# A minibinder sheet against a Bro-N domain-containing protein

The surface covered by the binder was formed by several helices, a strand near the amino terminus and the loops around them. It belonged to a Bro-N domain-containing protein from Nostocales, and the sequence used may represent one domain of that protein.

Target sequence: MTTIAKFEGSSPFDQIRLVDQDGNEYWLARQLQLLLGYNQWRRFEETIERAKLACRNSGYTVENHFADVGNVVERPQGGGSKQSDYKLSRYACYLTAMNGDPRKHEIALAQSYFATKTRQTELELINQETLKSAITEAVERSLAPLLQRLEQMERSIPQAHPSPPRILSASTPPDEVPDDYQQLDDERWISPEYYERTRRQAERSLFWETRRANHGE

Starting sequence of the 94-residue minibinder: MYLVSFRLTRRAVEELRRYARREGLDHEDDDAGIIIYLHLDGVPVGAFYVDAQGQGFAVINAPDDDEELNRRGVELLRRIVSRFDYSDFVVRRR

Structure prediction before any mutation:
């Protein structure tokens, strides 16, 4: 019995993405060949060889990005290559797409996919460290006048210690975020108790939306 | 375009290799697996790959993304795969 599943909004390249035991993503060249529309492995291998050259010329170690798969242990004298497949890093797939035939529609799709994901990952890693530092500094500047007023009030009138806010912005200095808070997104931290309450509320709303959608049947 | 996944038993992979040779299918194989290129009336409509462990993956994408040829290509793939001990045949449309 064949099942047809609707699948929208996800790239075909995500469908063949694999993750090794260390958490590193990779793609198998034999599967990528099919998505890129190559009718012969040799033609695809020629594109991979150009990508390897680009990798080396950019100063990266080719073997870290293009790993042989299979048991090709020894080369026969005078014989051809017996490589079965490659594990390709995301960067290797990017270079492979950049060195493919630009007339192929599938190559254009791969270029968009691998370039976009690679840049997003780089920006996310770089921005997390820089953003936390900048937000910490901005929060200190923004809170300085308020803290001065609170200190002034404390000298005049005893001041109660407020409970920590349920949601803290990413601008909150890292050493001022309680240890049990978790990052909700790039802009906010949330207390565990409020997260669970919000999650339960969202689940109830989804339940009513599902029941309402099915009511007319 | 259709993406298709399926799984064959290891025995079925070896049966598929023999079938491809016997039927003269347009294919390439080695120790890692087998690729079979699919044609309808001489027109290439896609291909599928099955590794030695039985994991199968296909892309059906006829010229100009012709939907009738694509559907016929998926039917051809299903007919071939169903000759063997298979499971988890899932078709995704893009």

All structures were predicted, and every judgement of binding was computed from their interfaces rather than measured.

In the starting model, binder Phe57 and Val59, on strand 5, met a largely hydrophobic patch around target Leu34. Binder Asp30 formed a salt bridge with target Arg30, and binder Val91, on strand 6, joined target Ala5 through backbone hydrogen bonding. Each round made substitutions in the best binder so far, termed the parent sequence, and was judged against it.

## The binder's sheet and the target's helices

Round 1 changed phenylalanine 48 to histidine and valine 90 to glutamate. The original residues had only grazed target Leu34 and Ala5, respectively. The pair was predicted to be damaging, and the variant could not be placed reliably on the target. Both substitutions replaced hydrophobic strand residues with more polar ones, which may have unsettled the sheet, but their effects could not be separated.

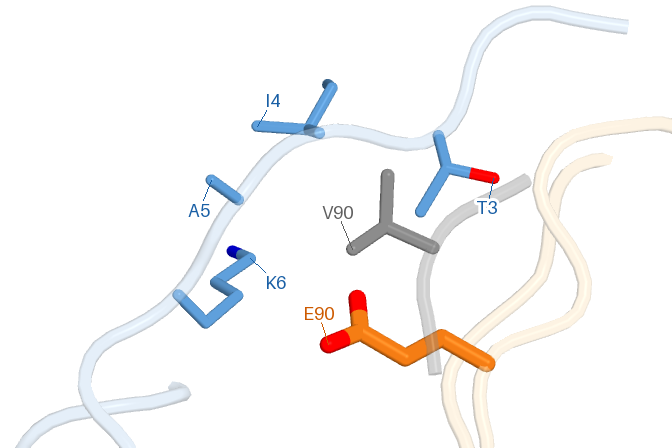
Valine 90 (gray) to glutamate (orange), beside target Thr3, Ile4, Ala5 and Lys6 (blue). Each close-up shows one of several predicted models, with close polar atoms joined by dashes; the description keeps to bonds found in a majority of the models.

In round 2, serine 5 to threonine was combined with glutamine 55 to arginine. Neither strand residue had been in consistent contact with the target. By the model, this variant was less likely to bind. It adopted no dependable pose, and the original contacts offered no explanation.

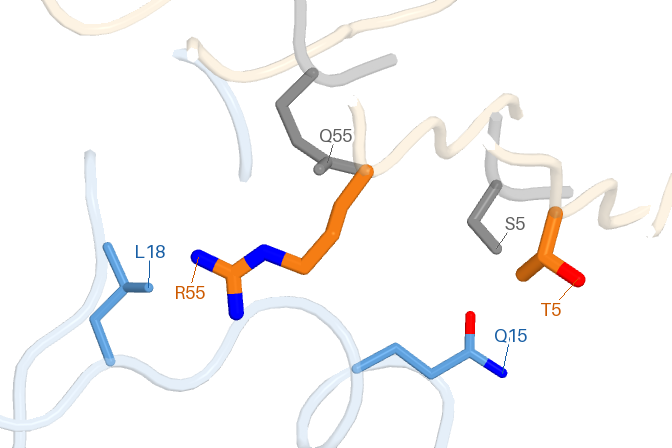
Glutamine 55 to arginine and serine 5 to threonine, with target Gln15 and Leu18.

Round 3 altered strand 5, changing phenylalanine 57 to tyrosine and valine 59 to tyrosine. Phe57 had rested against target Ile16, Gln31 and Leu34, and Val59 against target Leu34 and Leu35. Weaker binding was predicted, with the arrangement of the complex left uncertain. A hydroxyl is costly to bury without a partner, and a ring at position 59 may have crowded the leucines; either could have contributed.

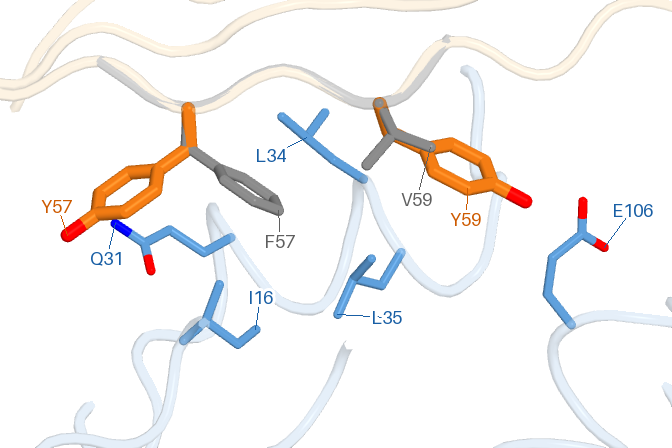
Phenylalanine 57 and valine 59 to tyrosine, superimposed on the earlier pose near target Ile16, Gln31, Leu34 and Leu35.

Round 4 made a single substitution, phenylalanine 57 to serine, at the position facing target Ile16, Gln31 and Leu34. It was predicted to be damaging, and no well-defined complex emerged. Small, polar serine probably could not cover the helical surface that the ring had spanned.

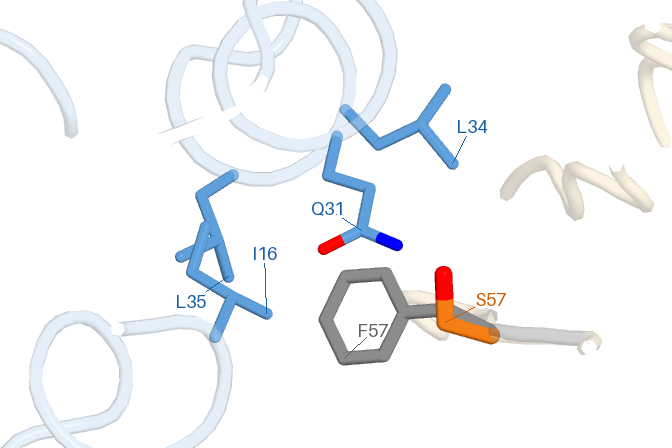
Phenylalanine 57 to serine, overlaid on the earlier pose with target Ile16, Gln31, Leu34 and Leu35.

Glutamate 28 to phenylalanine and isoleucine 35 to glutamine came together in round 5. Glu28, on strand 2, had hydrogen-bonded to the backbone of target Trp41, while Ile35, on strand 3, had brushed target Arg30, Gln33 and Leu34. The model judged the variant less likely to bind and gave it no trustworthy placement. A phenylalanine side chain cannot make the glutamate's hydrogen bond, a plausible cost, although the substitution at position 35 may also have mattered.

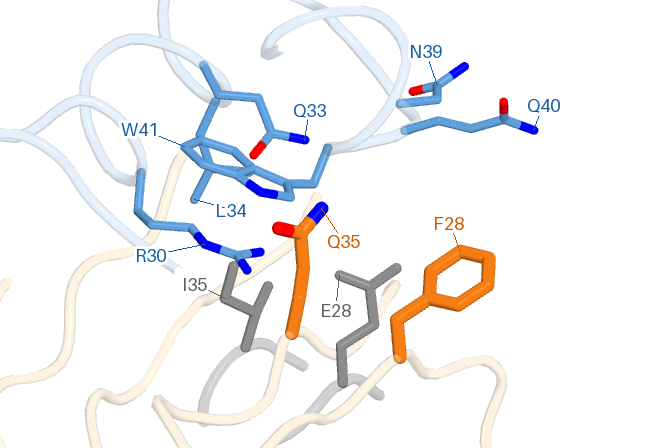
Glutamate 28 to phenylalanine and isoleucine 35 to glutamine, with target Arg30, Gln33, Leu34 and Trp41.

Round 6 paired isoleucine 35 to aspartate with valine 59 to tyrosine. Both original residues had faced target Leu34, the isoleucine loosely and the valine closely. This variant was predicted to bind more weakly, and its contacts could not be assigned. Aspartate is poorly suited to strands and tyrosine is far bulkier than valine, so either might have been responsible.

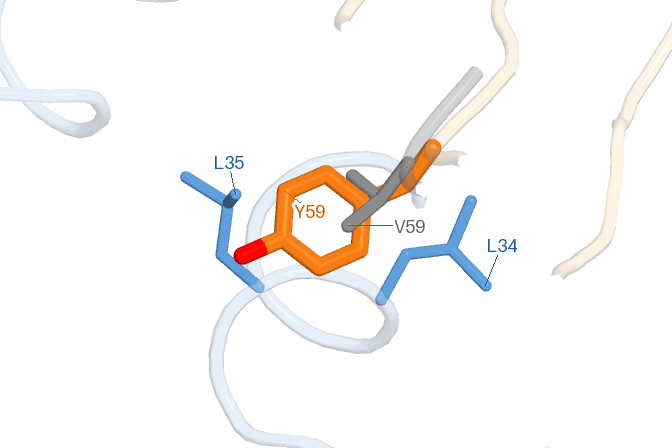
Valine 59 to tyrosine, opposite target Leu34 and Leu35.

In round 7 the only substitution was valine 59 to methionine, at the contact with target Leu34 and Leu35. Binding became less likely, by the model, and the binder's position was unresolved. Because methionine is also hydrophobic, the result suggested that shape mattered here: a long, flexible side chain may fit less well than a compact, branched one.

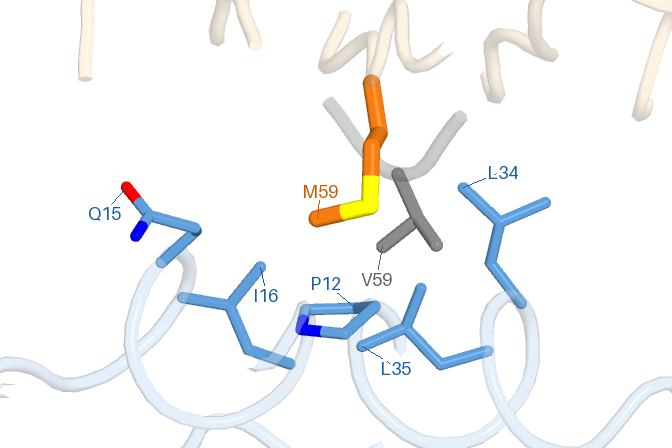
Valine 59 to methionine, among target Pro12, Gln15, Ile16, Leu34 and Leu35.

Round 8 tested serine 5 to threonine alone, at a strand 1 position with no lasting target contact. It was predicted to be tolerated, ranking about level with the parent sequence, which was retained. Thr5 likewise stayed clear of the target, although binder Asp31 gained a contact with target Ser81. By inference, the arginine at position 55 had been the likelier liability in round 2.

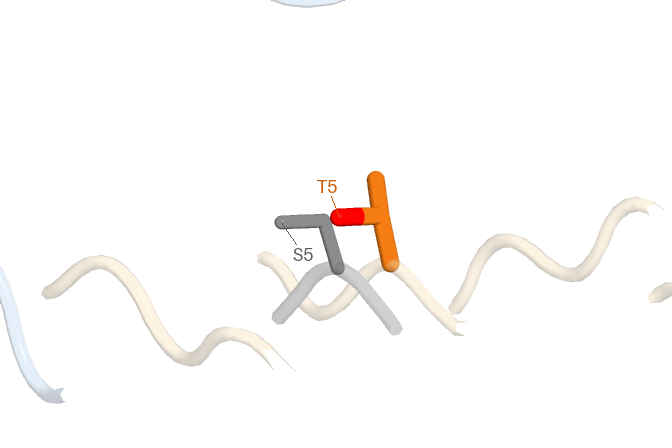
Serine 5 to threonine, with no target residue near enough to be drawn.

Round 9 changed phenylalanine 57 to asparagine and arginine 78 to proline. The ring had covered target Ile16, Gln31 and Leu34, whereas Arg78, in helix 2, had made no regular contact. Together the substitutions were predicted to be damaging, and no reliable pose was obtained. Loss of the ring could have sufficed, as in round 4, but proline may also have distorted the helix.

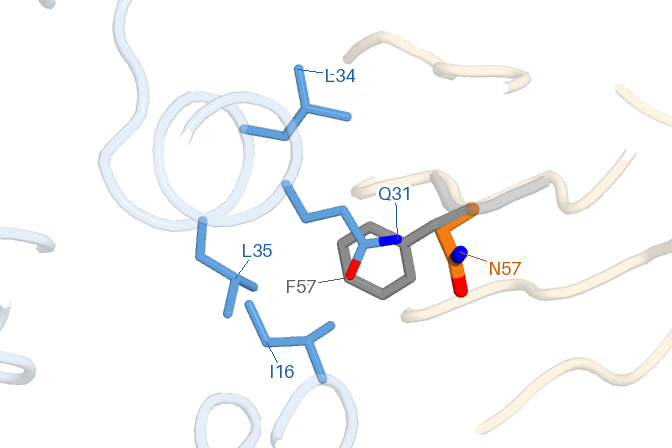
Phenylalanine 57 to asparagine, placed on the earlier pose beside target Ile16, Gln31, Leu34 and Leu35.

## The binder's terminal strands

Leucine 3 to glutamate and valine 90 to serine made up round 10. Leu3, on strand 1, had lain against target Pro12 and Gln15, and Val90 had just reached target Ala5. The prediction was for weaker binding, without a settled orientation on the target. A charge beside the nonpolar proline ring may have been unfavourable, or serine may have supported strand 6 less well.

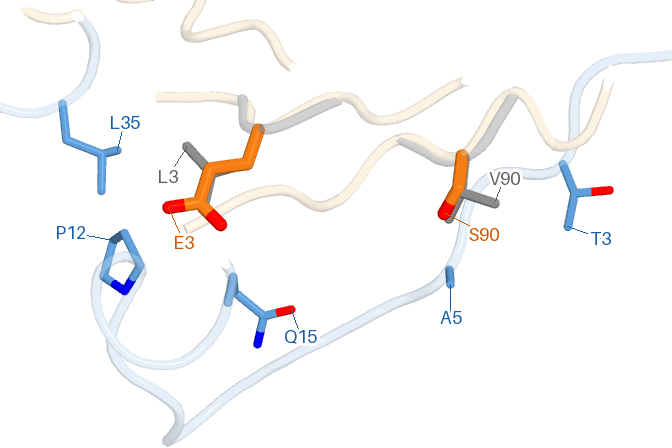
Leucine 3 to glutamate and valine 90 to serine, superimposed on the earlier pose with target Thr3, Ala5, Pro12 and Gln15.

Round 11 changed arginine 94 to valine at the end of strand 6, where the arginine had contacted target Pro12. The variant was predicted to bind far more tightly and became the parent sequence. Val94 kept that contact and also met target Gln15. A short hydrophobic side chain that favours strands probably suited this site better than a long, charged one, though the modest change in contacts did not fully explain so large an effect.

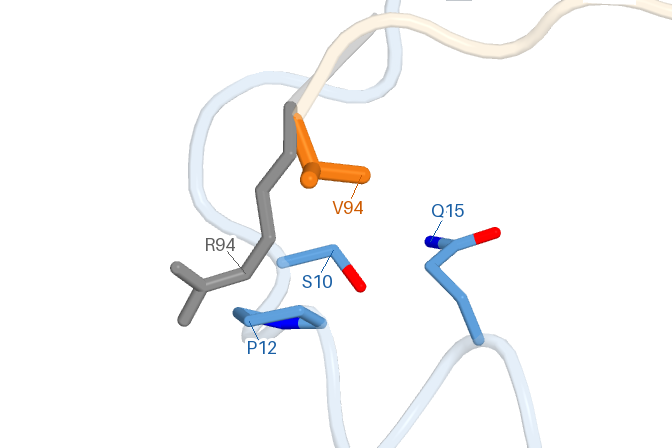
Arginine 94 to valine near target Ser10, Pro12 and Gln15, with the earlier binder overlaid on the new pose.

## The sheet face and its adjoining loop

With Val94 in place, round 12 introduced tyrosine 49 to phenylalanine and valine 90 to glutamate. Tyr49, on strand 4, had leaned on target Arg30, and Val90 now lightly touched target Thr3. This combination was less likely to bind, by the model. Phe49 still met Arg30 and binder Glu28 gained a contact with target Gln40, but Glu90 had no stable partner. The recurrence of Glu90 from round 1 cast suspicion on it, without excluding a role for the lost hydroxyl.

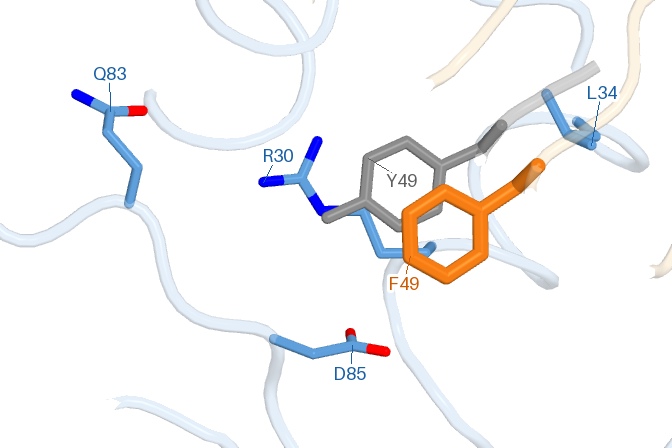
Tyrosine 49 to phenylalanine, with target Arg30, Leu34, Gln83 and Asp85.

Round 13 combined methionine 1 to alanine with alanine 52 to leucine. Met1 had rested on target Pro12, while Ala52, in a loop, had lacked a persistent contact. The substitutions were predicted to be damaging. Ala1 no longer reached the proline, and Leu52 only skimmed target Asn71. Reduced hydrophobic cover over Pro12 was a plausible cause, although it was not tested separately.

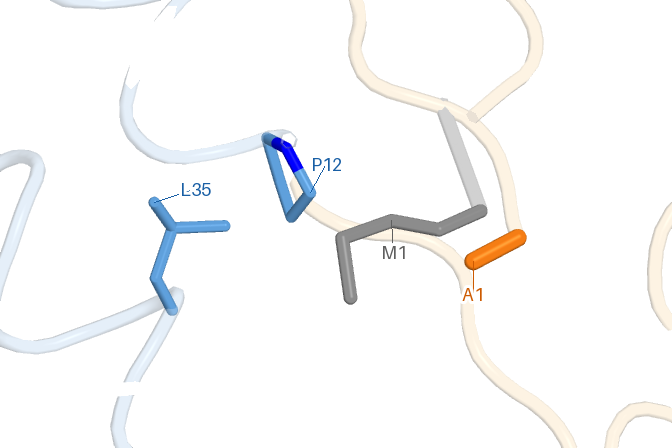
Methionine 1 to alanine, near target Pro12 and Leu35.

In round 14, valine 59 to alanine shortened the side chain facing target Leu34 and Leu35. The model predicted that this variant would bind more weakly. Ala59 still touched both leucines, and new contacts appeared: binder Phe57 with target Leu35, binder Glu28 with target Gln40, and a hydrogen bond from binder Asn61 to the backbone of target Leu34. The contacts therefore did not explain the outcome. Taken with round 7, it suggested that valine filled this space better than either a smaller or a longer residue.

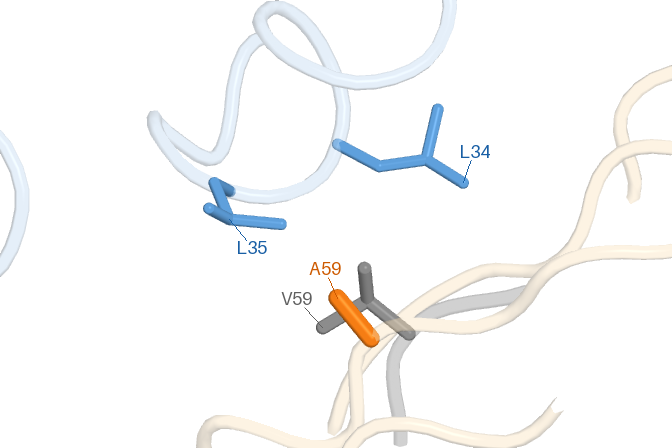
Valine 59 to alanine, facing target Leu34 and Leu35.

Round 15 changed glutamine 53 to tyrosine, in the loop, and valine 90 to leucine. The original residues had made marginal contact with target Asn71 and Thr3, respectively. The pair was predicted to be tolerated, with no clear gain, and was not carried forward. Tyr53 and Leu90 each sat more closely against the same partner, and binder Glu28 again reached target Gln40. Closer packing at these sites apparently added little, unless opposing effects cancelled.

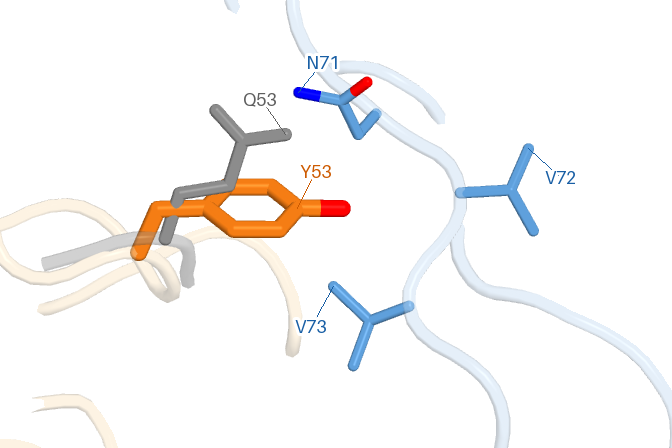
Glutamine 53 to tyrosine, alongside target Asn71, Val72 and Val73.

Round 16 brought together isoleucine 35 to threonine and tyrosine 49 to tryptophan. In the parent sequence, Ile35 had glancing contacts with target Arg30 and Gln33, and Tyr49 lay against Arg30. The combination was predicted to be strongly advantageous, and both substitutions were kept. Thr35 lightly touched target Arg30 and Leu34, Trp49 remained against Arg30, and binder Glu28 contacted target Gln40, as it had in variants that brought no gain. The larger ring may have offered the arginine a better cation–π surface, while threonine preserved a branched, strand-favouring shape. Neither substitution was isolated, so neither could be credited alone.

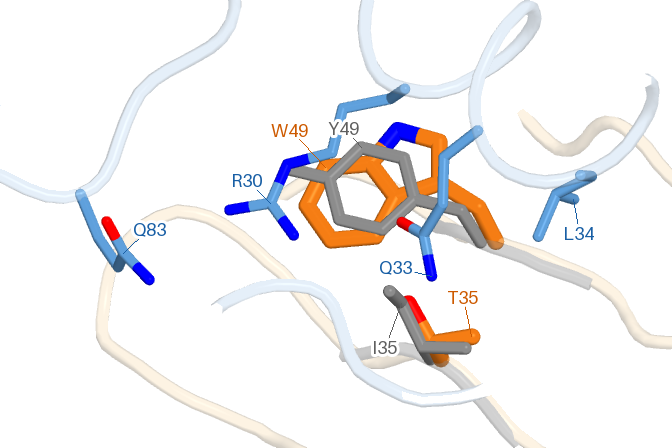
Tyrosine 49 to tryptophan and isoleucine 35 to threonine, with target Arg30, Gln33, Leu34 and Gln83.

## The interface as a whole

The round 16 design, carrying Thr35, Trp49 and Val94, ranked highest in the series. Its interface was modelled with confidence, and it was predicted to bind far more tightly than the starting design.

Final sequence: MYLVSFRLTRRAVEELRRYARREGLDHEDDDAGITIYLHLDGVPVGAFWVDAQGQGFAVINAPDDDEELNRRGVELLRRIVSRFDYSDFVVRRV

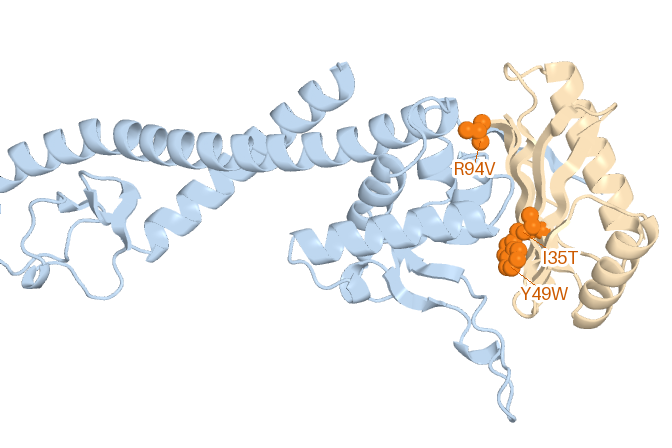
The final complex, with the target in pale blue, the binder in pale orange and the side chains that differ from the start as orange spheres.

The predictions favoured a sheet with closely fitted hydrophobic residues over target Ile16, Leu34 and Leu35: phenylalanine at binder position 57 and valine at 59. Around target Pro12 and Gln15, they favoured nonpolar cover from binder Met1, Leu3 and Val94, with the clearest evidence for Val94. Strand 6 paired with the target's strand, through the backbone of binder Val91 with target Thr3 and Ala5, and that of binder Arg93 with target Ala5.

At target Arg30, the preferred arrangement combined binder Trp49 and Thr35 with a salt bridge from binder Asp30. Binder Asp31 formed a salt bridge with target Arg75, while binder Glu28 and Tyr37 supplied hydrogen bonds nearby, although positions 30, 31 and 37 were never varied.

The predictions disfavoured serine at binder position 57, methionine or alanine at 59, and arginine at 94. Less certainly, because these substitutions came in pairs, they also argued against shortening Met1, replacing Glu28 with a ring, or placing glutamate at 3, arginine at 55 or a polar residue at 90.